# A minibinder against the AbiEii toxin of Granulicella aggregans

The starting design was a 90-residue helical minibinder for AbiEii, the nucleotidyltransferase toxin of a type IV toxin-antitoxin system; the target sequence may represent just one domain. All structures and binding outcomes here were computed, not measured.

Target: MDPYDIALCKLKRDNDRDFQDMLFLARTTPFDLEVFEQRYREELRPYLFGSVGEADLTFARWMEAIKEDRGKAED

Starting binder: GLSKEEIKKIYAEKFVEMMEAIQEARANGEPPSSSRFSPAAIYFILSNLPGADESDDEPYAEIAVDLAKGNVEKPPGALELYERYKKALQ

Predicted structure:
């Protein structure tokens, strides 16, 4: 299971532990946000029956969190 | 919207579809990785099945990896569950 699959699996629970694990993974691997979004959109989202709206919001928050974390590291 | 029961039925149907796709690829001599279901997608399908343990879903990640590799025999009970849902959905 590659880093993108690991991060996507953590969306299921959307708890603080899994959120922090996702941030750690994004810091410690060559984690391309364009690839992460493409994998979500194309590989996971079609199988989110009954919860896609909530998953979209969580995913968007996680994308923004990674961007913010990277911005802090650059400063 | 869909009821919780309707959503669980959809996941059971998707599980059957997934298991059939994996078995068909193997029957055709295709590589185990020819399944179009990613490990994350399989994980979500398994963990949303009727009767899935929502409090401990870590075992489903291991099963998802095995199934993504095309190994339907290794995960305990996967084929048995497939046959049960297939019959129930007819």
């Amino acid at each position: 299971m590659d880093p993108y699959d690991i991060a996507l699996c953590k969306l299921k629970r959307d708890n603080d532990r899994d959120f922090q694990d996702m941030l750690f993974l994004a810091r410690t691997t060559p984690f391309d946000l364009e690839v992460f979004e493409q994998r979500y959109r194309e590989e996971l989202r079609p199988y989110l029956f009954g919860s896609v709206g909530e998953a979209d919001l969580t995913f968007a928050r996680w994308m923004e969190a990674i961007k913010e974390d990277r911005g802090k590291a650059e400063d | 919207g869909l009821s919780k029961e309707e959503i669980k039925k959809i996941y059971a149907e998707k599980f059957v579809e997934m298991m059939e796709a994996i078995q068909e690829a193997r029957a055709n001599g295709e590589p185990p990785s020819s399944s179009r279901f990613s490990p994350a997608a399989i994980y979500f399908i398994l963990s949303n099945l009727p009767g899935a343990d929502e409090s401990d879903d870590e075992p489903y990640a291991e099963i998802a990896v095995d199934l993504a590799k095309g190994n339907v025999e290794k995960p305990p009970g996967a084929l048995e569950l497939y046959e049960r849902y297939k019959k129930a959905l007819q």

The binder's second helix sat at the centre of the interface, with Ala40 against target Asp5 and Leu8, Tyr43 against target Cys9 and Lys12, and Phe44 among target Cys9, Leu11, Lys12, Leu44 and Leu48. On one flank, its first helix covered the target loop from Tyr47 to Gly50. On the other, binder Asp57 formed a salt bridge with target Arg13, while binder Pro39 and Val65 touched target Met1.

Each variant was compared with the baseline, the best design up to that point.

## 1. A40G and D57K

Against the baseline, A40G with D57K was predicted to lose heavily on binding. The model could not place this variant reliably. Glycine removed the methyl group facing target Asp5 and Leu8, and lysine put a positive charge where aspartate had paired with target Arg13. Either could have been costly.

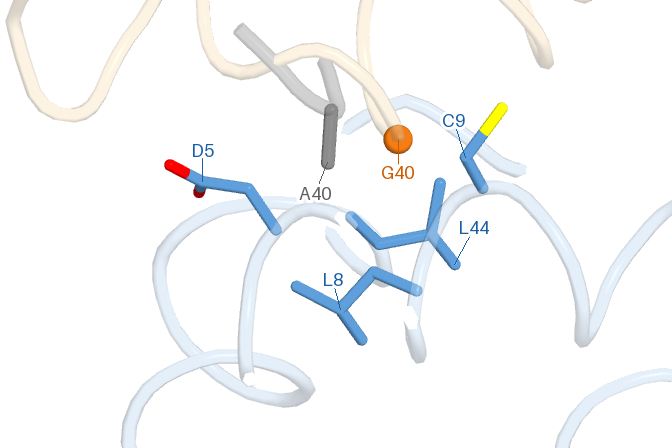
A40G near target Asp5 and Leu8, with the old side chain gray, the new one orange and target residues blue. Dashes in these pictures mark polar contacts in a single prediction; a bond that most other predictions lack is treated as absent in the text.

## 2. F44E and D57E

With F44E and D57E, predicted binding got much worse. Binder Glu44 made a salt bridge to target Lys12 but lost the ring's contacts with target Cys9 and Leu11. Binder Glu57 only grazed target Arg13, and binder Tyr43 and Ser47 left target Lys12. The new ion pair apparently could not repay these losses.

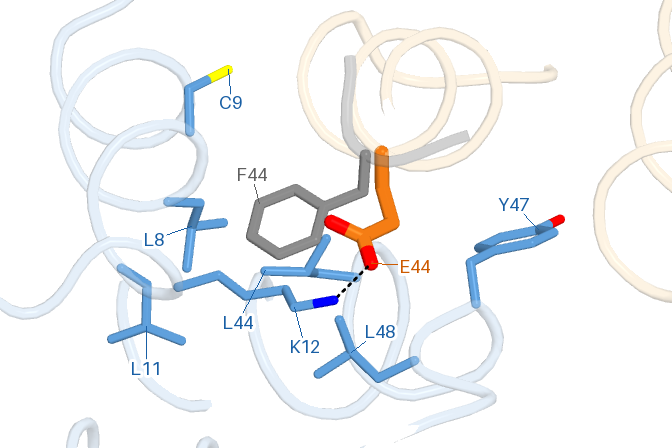
F44E among target Cys9, Leu11, Lys12, Leu44 and Leu48.

## 3. F44N and N48Q

F44N with N48Q was predicted to weaken binding sharply, and no dependable complex emerged. Binder Asn48 had only brushed target Lys12, so I suspect the small polar amide replacing Phe44 in its hydrophobic site, though the substitutions were not separated.

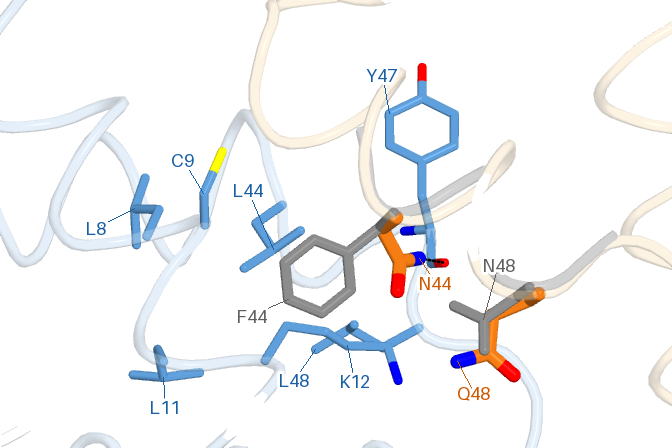
F44N and N48Q near target Leu11, Lys12, Leu44 and Leu48.

## 4. Y43W and I45V

With Y43W and I45V, affinity was expected to decrease. Binder Trp43 kept target Cys9 but traded Lys12 for Met1, while binder Val45 settled against target Tyr47. New contacts appeared, including a salt bridge from binder Asp57 to target Lys12, but binder Phe44 lost target Cys9 and Leu11. Disturbing that central ring may have outweighed the gains.

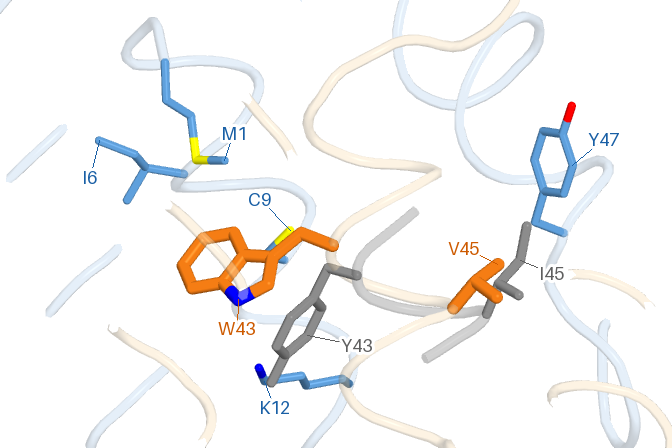
Y43W and I45V with target Met1, Cys9, Lys12 and Tyr47.

## 5. F44W and K87A

Given F44W and K87A, the model expected essentially unaltered binding. Binder Trp44 kept most of phenylalanine's hydrophobic partners, giving up target Cys9 but hydrogen bonding to the backbone of target Leu8. Binder position 87 made no lasting contact with the target as either residue.

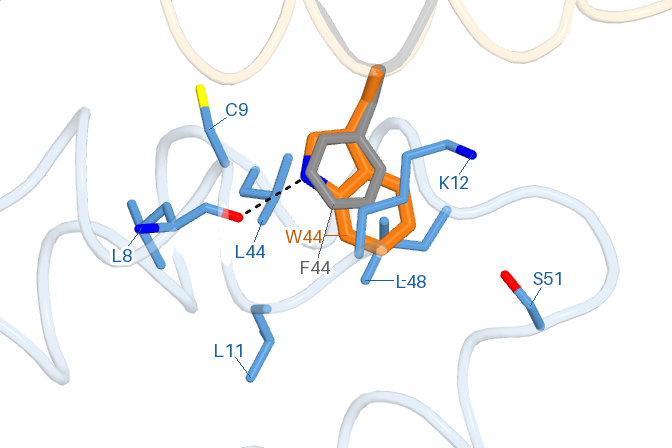
F44W among target Leu8, Leu11, Lys12, Leu44 and Leu48.

## 6. A40K and A61L

A40K with A61L lost badly on predicted binding, leaving the binder's placement uncertain. Binder Ala40 had lain close against target Asp5 and Leu8, where lysine may not fit despite the nearby negative charge. The effect of leucine at binder position 61, previously just within reach of target Met1, could not be separated.

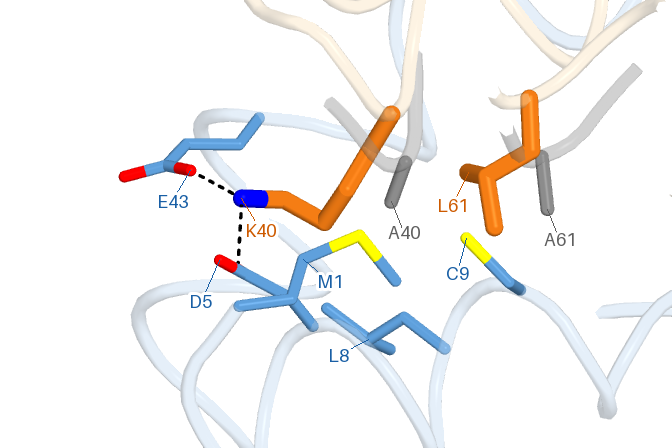
A40K and A61L near target Met1, Asp5 and Leu8.

## 7. A40P

With A40P, modelled binding stayed about where it was. Binder Pro40 retained target Asp5 and Leu8 and added Cys9, while binder Ser38 gained a hydrogen bond to target Glu43. Proline is compact and often tolerated in a helix's first turn, which may explain the fit. The baseline kept alanine.

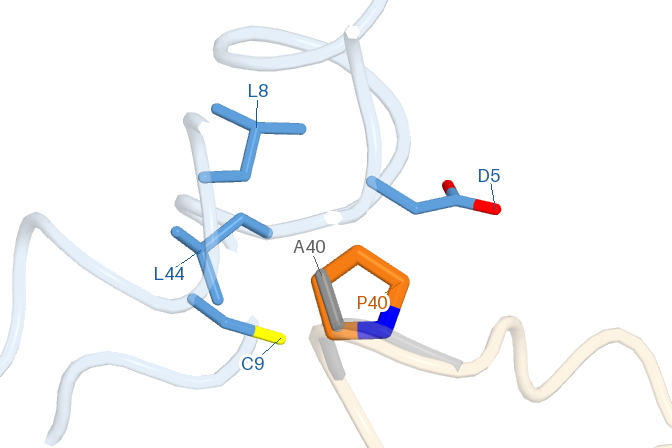
A40P against target Asp5, Leu8 and Cys9.

## 8. A61K

A61K was predicted to strengthen binding. Where alanine had scarcely reached target Met1, the long lysine side chain lay against it, and binder Asn48 gained a hydrogen bond to target Lys12. These gains seemingly outweighed bringing a positive charge near target Arg13. This variant became the baseline.

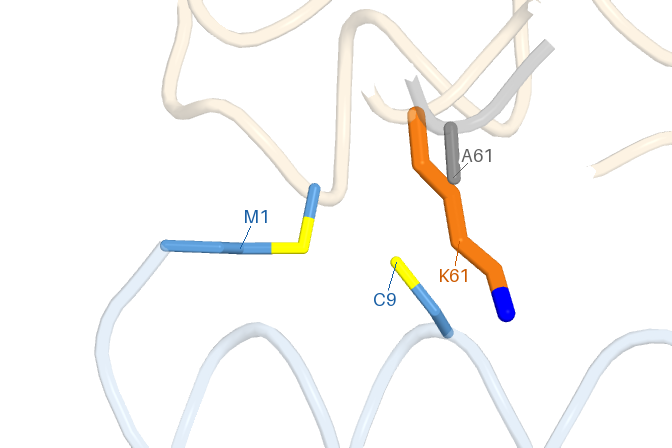
A61K beside target Met1 and Cys9.

## 9. F44V and N48E

With F44V and N48E, predicted affinity decreased. Binder Val44 still touched target Lys12, Leu44 and Leu48, but no longer Cys9 or Leu11. At binder position 48, a salt bridge replaced the hydrogen bond to target Lys12. The added charge probably could not compensate for an underfilled hydrophobic site.

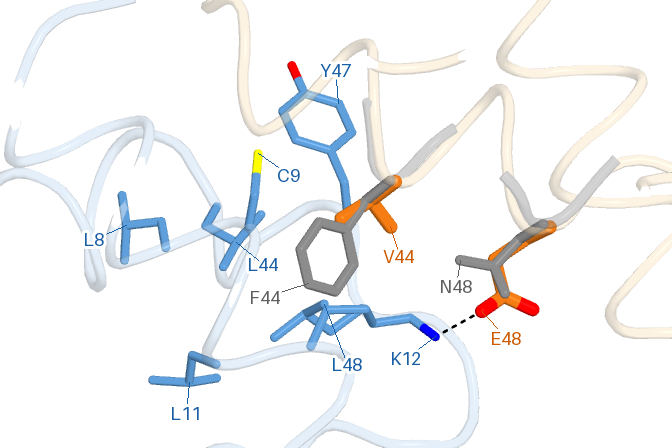
F44V and N48E near target Leu11, Lys12, Leu44 and Leu48.

## 10. Y11F

Given Y11F, the model expected greatly diminished binding, and it found no convincing arrangement. Binder Tyr11 had rested on target Phe49 and hydrogen bonded to the backbone of target Tyr47 and Phe49. Only the hydroxyl was removed, which suggests that it anchored the first helix to this loop.

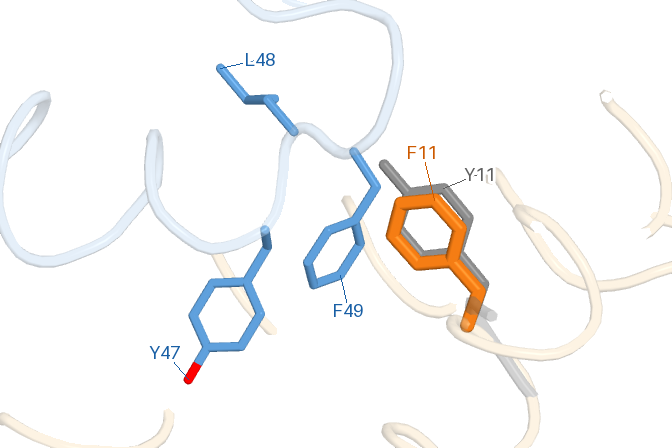
Y11F beside target Tyr47, Leu48 and Phe49.

## 11. F37Y and Y43F

Against the baseline, F37Y with Y43F won on predicted binding. Both binder rings kept their partners, Tyr37 on target Tyr47 and Phe43 on target Cys9 and Lys12, while binder Glu54 gained contact with target Arg13. Such similar contacts do not explain the gain or show which substitution supplied it. Both were carried into the new baseline.

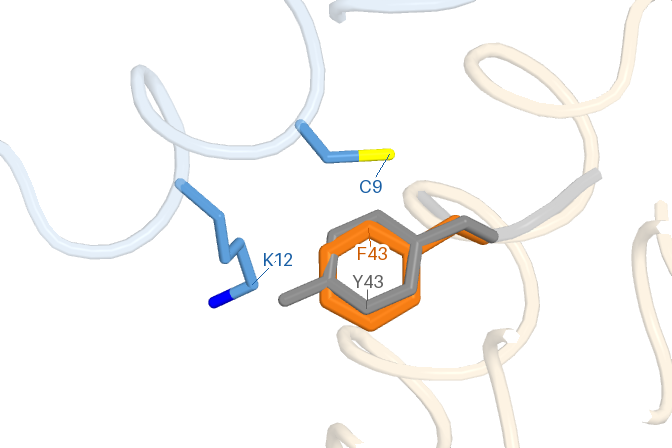
Y43F against target Cys9 and Lys12.

## 12. F44W

With F44W alone, predicted binding got worse. The indole again hydrogen bonded to the backbone of target Leu8 and lost target Cys9. That exchange had looked neutral alongside K87A on the starting design, so its cost may depend on the surrounding residues; the contacts do not explain the difference.

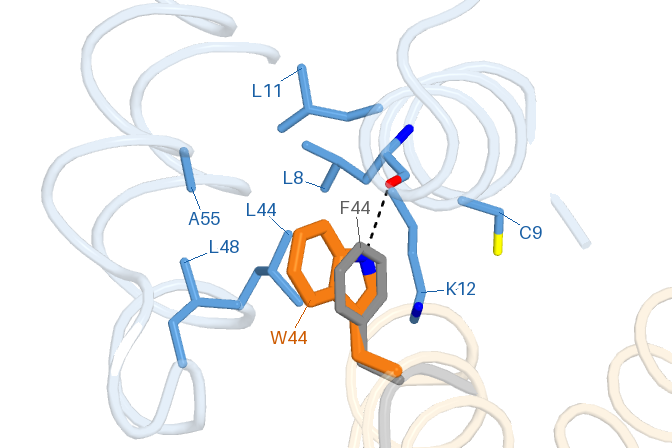
F44W with target Leu8, Cys9, Leu11 and Lys12.

## 13. K14Q

K14Q was predicted to leave binding about unchanged. Binder Gln14 held on to target Phe49 but lost Tyr47, suggesting that neither that contact nor lysine's charge mattered much. The baseline kept lysine.

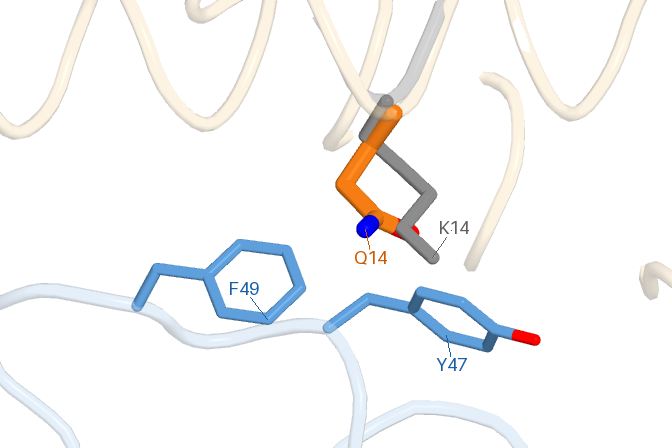
K14Q beside target Tyr47 and Phe49.

## 14. I10L and K14Q

With I10L and K14Q, affinity was expected to stay put. Binder Leu10 covered target Phe49 as isoleucine had, and binder Gln14 this time touched both target Tyr47 and Phe49. This edge seemed tolerant of conservative changes, but neither was adopted.

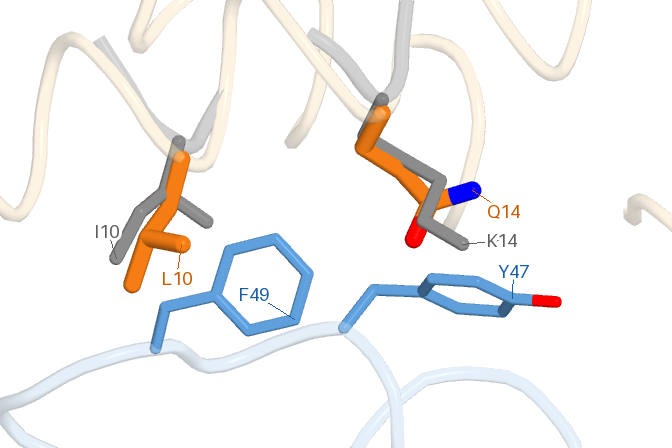
I10L and K14Q against target Tyr47 and Phe49.

## 15. K14Q and F44W

Given K14Q and F44W, the model expected diminished binding. Binder Gln14 lost target Tyr47, and binder Trp44 again exchanged target Cys9 for the Leu8 backbone. Since K14Q alone was neutral and F44W alone unfavorable, tryptophan was the likely cause.

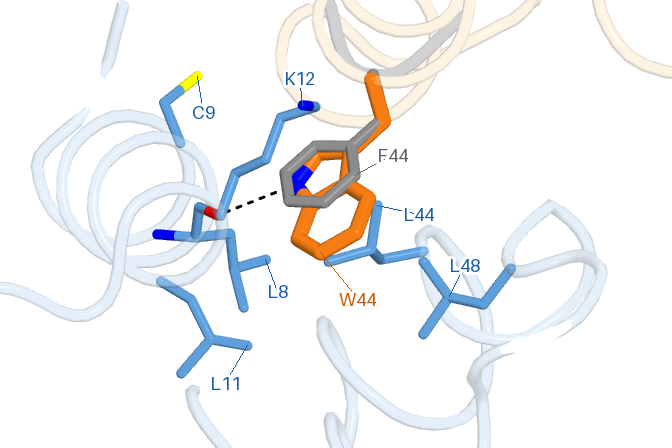
F44W amid target Leu8, Cys9, Leu44 and Leu48.

## 16. A40N and E54Y

A40N with E54Y lost heavily on predicted binding and gave no trustworthy complex. Asparagine may have crowded the space beside target Asp5 and Leu8, while tyrosine removed a negative charge next to target Arg13. Their effects could not be told apart.

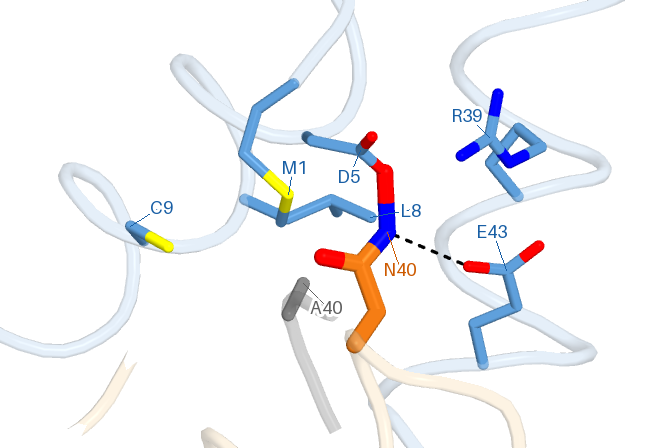
A40N near target Asp5, Leu8 and Cys9.

## 17. I10L and F44W

With I10L and F44W, modelled binding got worse. Binder Leu10 preserved the contact with target Phe49, while binder Trp44 again bonded to the target's Leu8 backbone and missed Cys9. As F44W alone had done likewise, leucine apparently offered no rescue.

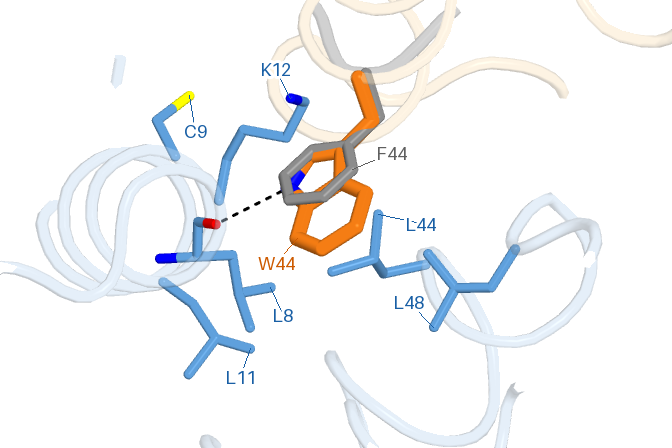
F44W surrounded by target Leu8, Leu11, Lys12 and Leu48.

## 18. E54D and K61F

E54D with K61F was predicted to weaken binding. Binder Asp54 met target Arg13 through a backbone hydrogen bond in place of glutamate's packing. Binder Phe61 reached target Cys9 as well as Met1, but binder Ala40 lost target Asp5. The ring may have nudged the binder aside, although the shorter acid could also be responsible.

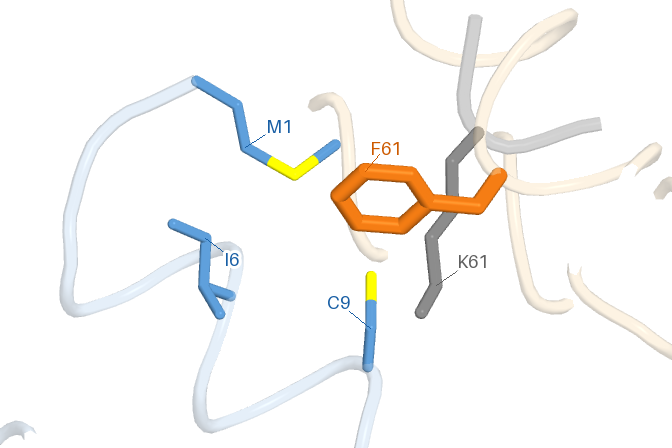
K61F with target Met1, Ile6 and Cys9.

## 19. A40I and K61M

With A40I and K61M, affinity was expected to fall steeply. Binder Ile40 kept target Leu8 but swapped Asp5 for Leu44, and binder Met61 touched target Met1 and Cys9. Binder Pro39 lost target Met1 and Asp5, and binder Phe44 lost target Cys9. This suggests that branched isoleucine wedged the second helix away, though methionine may have contributed.

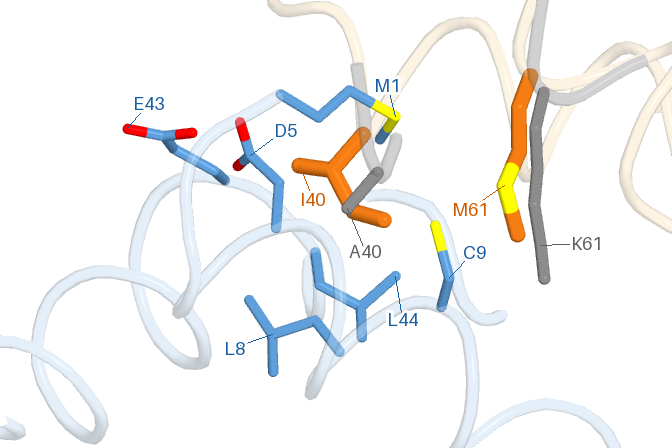
A40I and K61M near target Met1, Asp5, Leu8, Cys9 and Leu44.

## The final design

The best design was variant 11, carrying F37Y, Y43F and A61K. Its interface was confidently modelled, and its predicted binding was far better than that of the start.

Final binder: GLSKEEIKKIYAEKFVEMMEAIQEARANGEPPSSSRYSPAAIFFILSNLPGADESDDEPYKEIAVDLAKGNVEKPPGALELYERYKKALQ

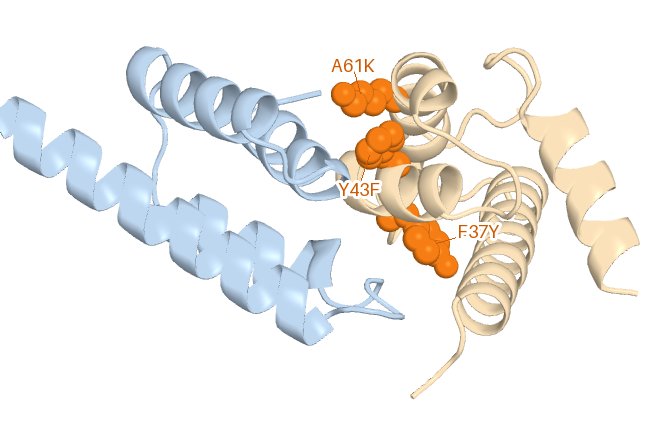
The final complex, with the target pale blue, the binder pale orange and side chains differing from the start as orange spheres.

## What this target wants

The predictions favor phenylalanine at binder position 44, filling the site lined by target Cys9, Leu11, Lys12, Leu44 and Leu48. Every variant with a smaller or polar residue there fared worse, and tryptophan at best tied. They also favor tyrosine at binder position 11, whose hydroxyl engages the backbone of the target loop and gave the clearest evidence for an individual polar group.

Binder position 40, against target Asp5 and Leu8, appears to need a compact residue such as alanine or proline. Glycine, lysine, asparagine and isoleucine all accompanied large predicted losses, though always with a second substitution.

Around this core, the model favors lysine at binder position 61 to reach target Met1, and binder Tyr37 with Phe43 as a pair. Binder Glu54 and Asp57 seem worth keeping beside target Arg13, as does binder Asn48 beside target Lys12, although none was changed alone. Binder positions 10 and 14 tolerate conservative substitutions. Above all, the predictions argue against adding bulk or salt bridges at the expense of the second helix's close hydrophobic fit.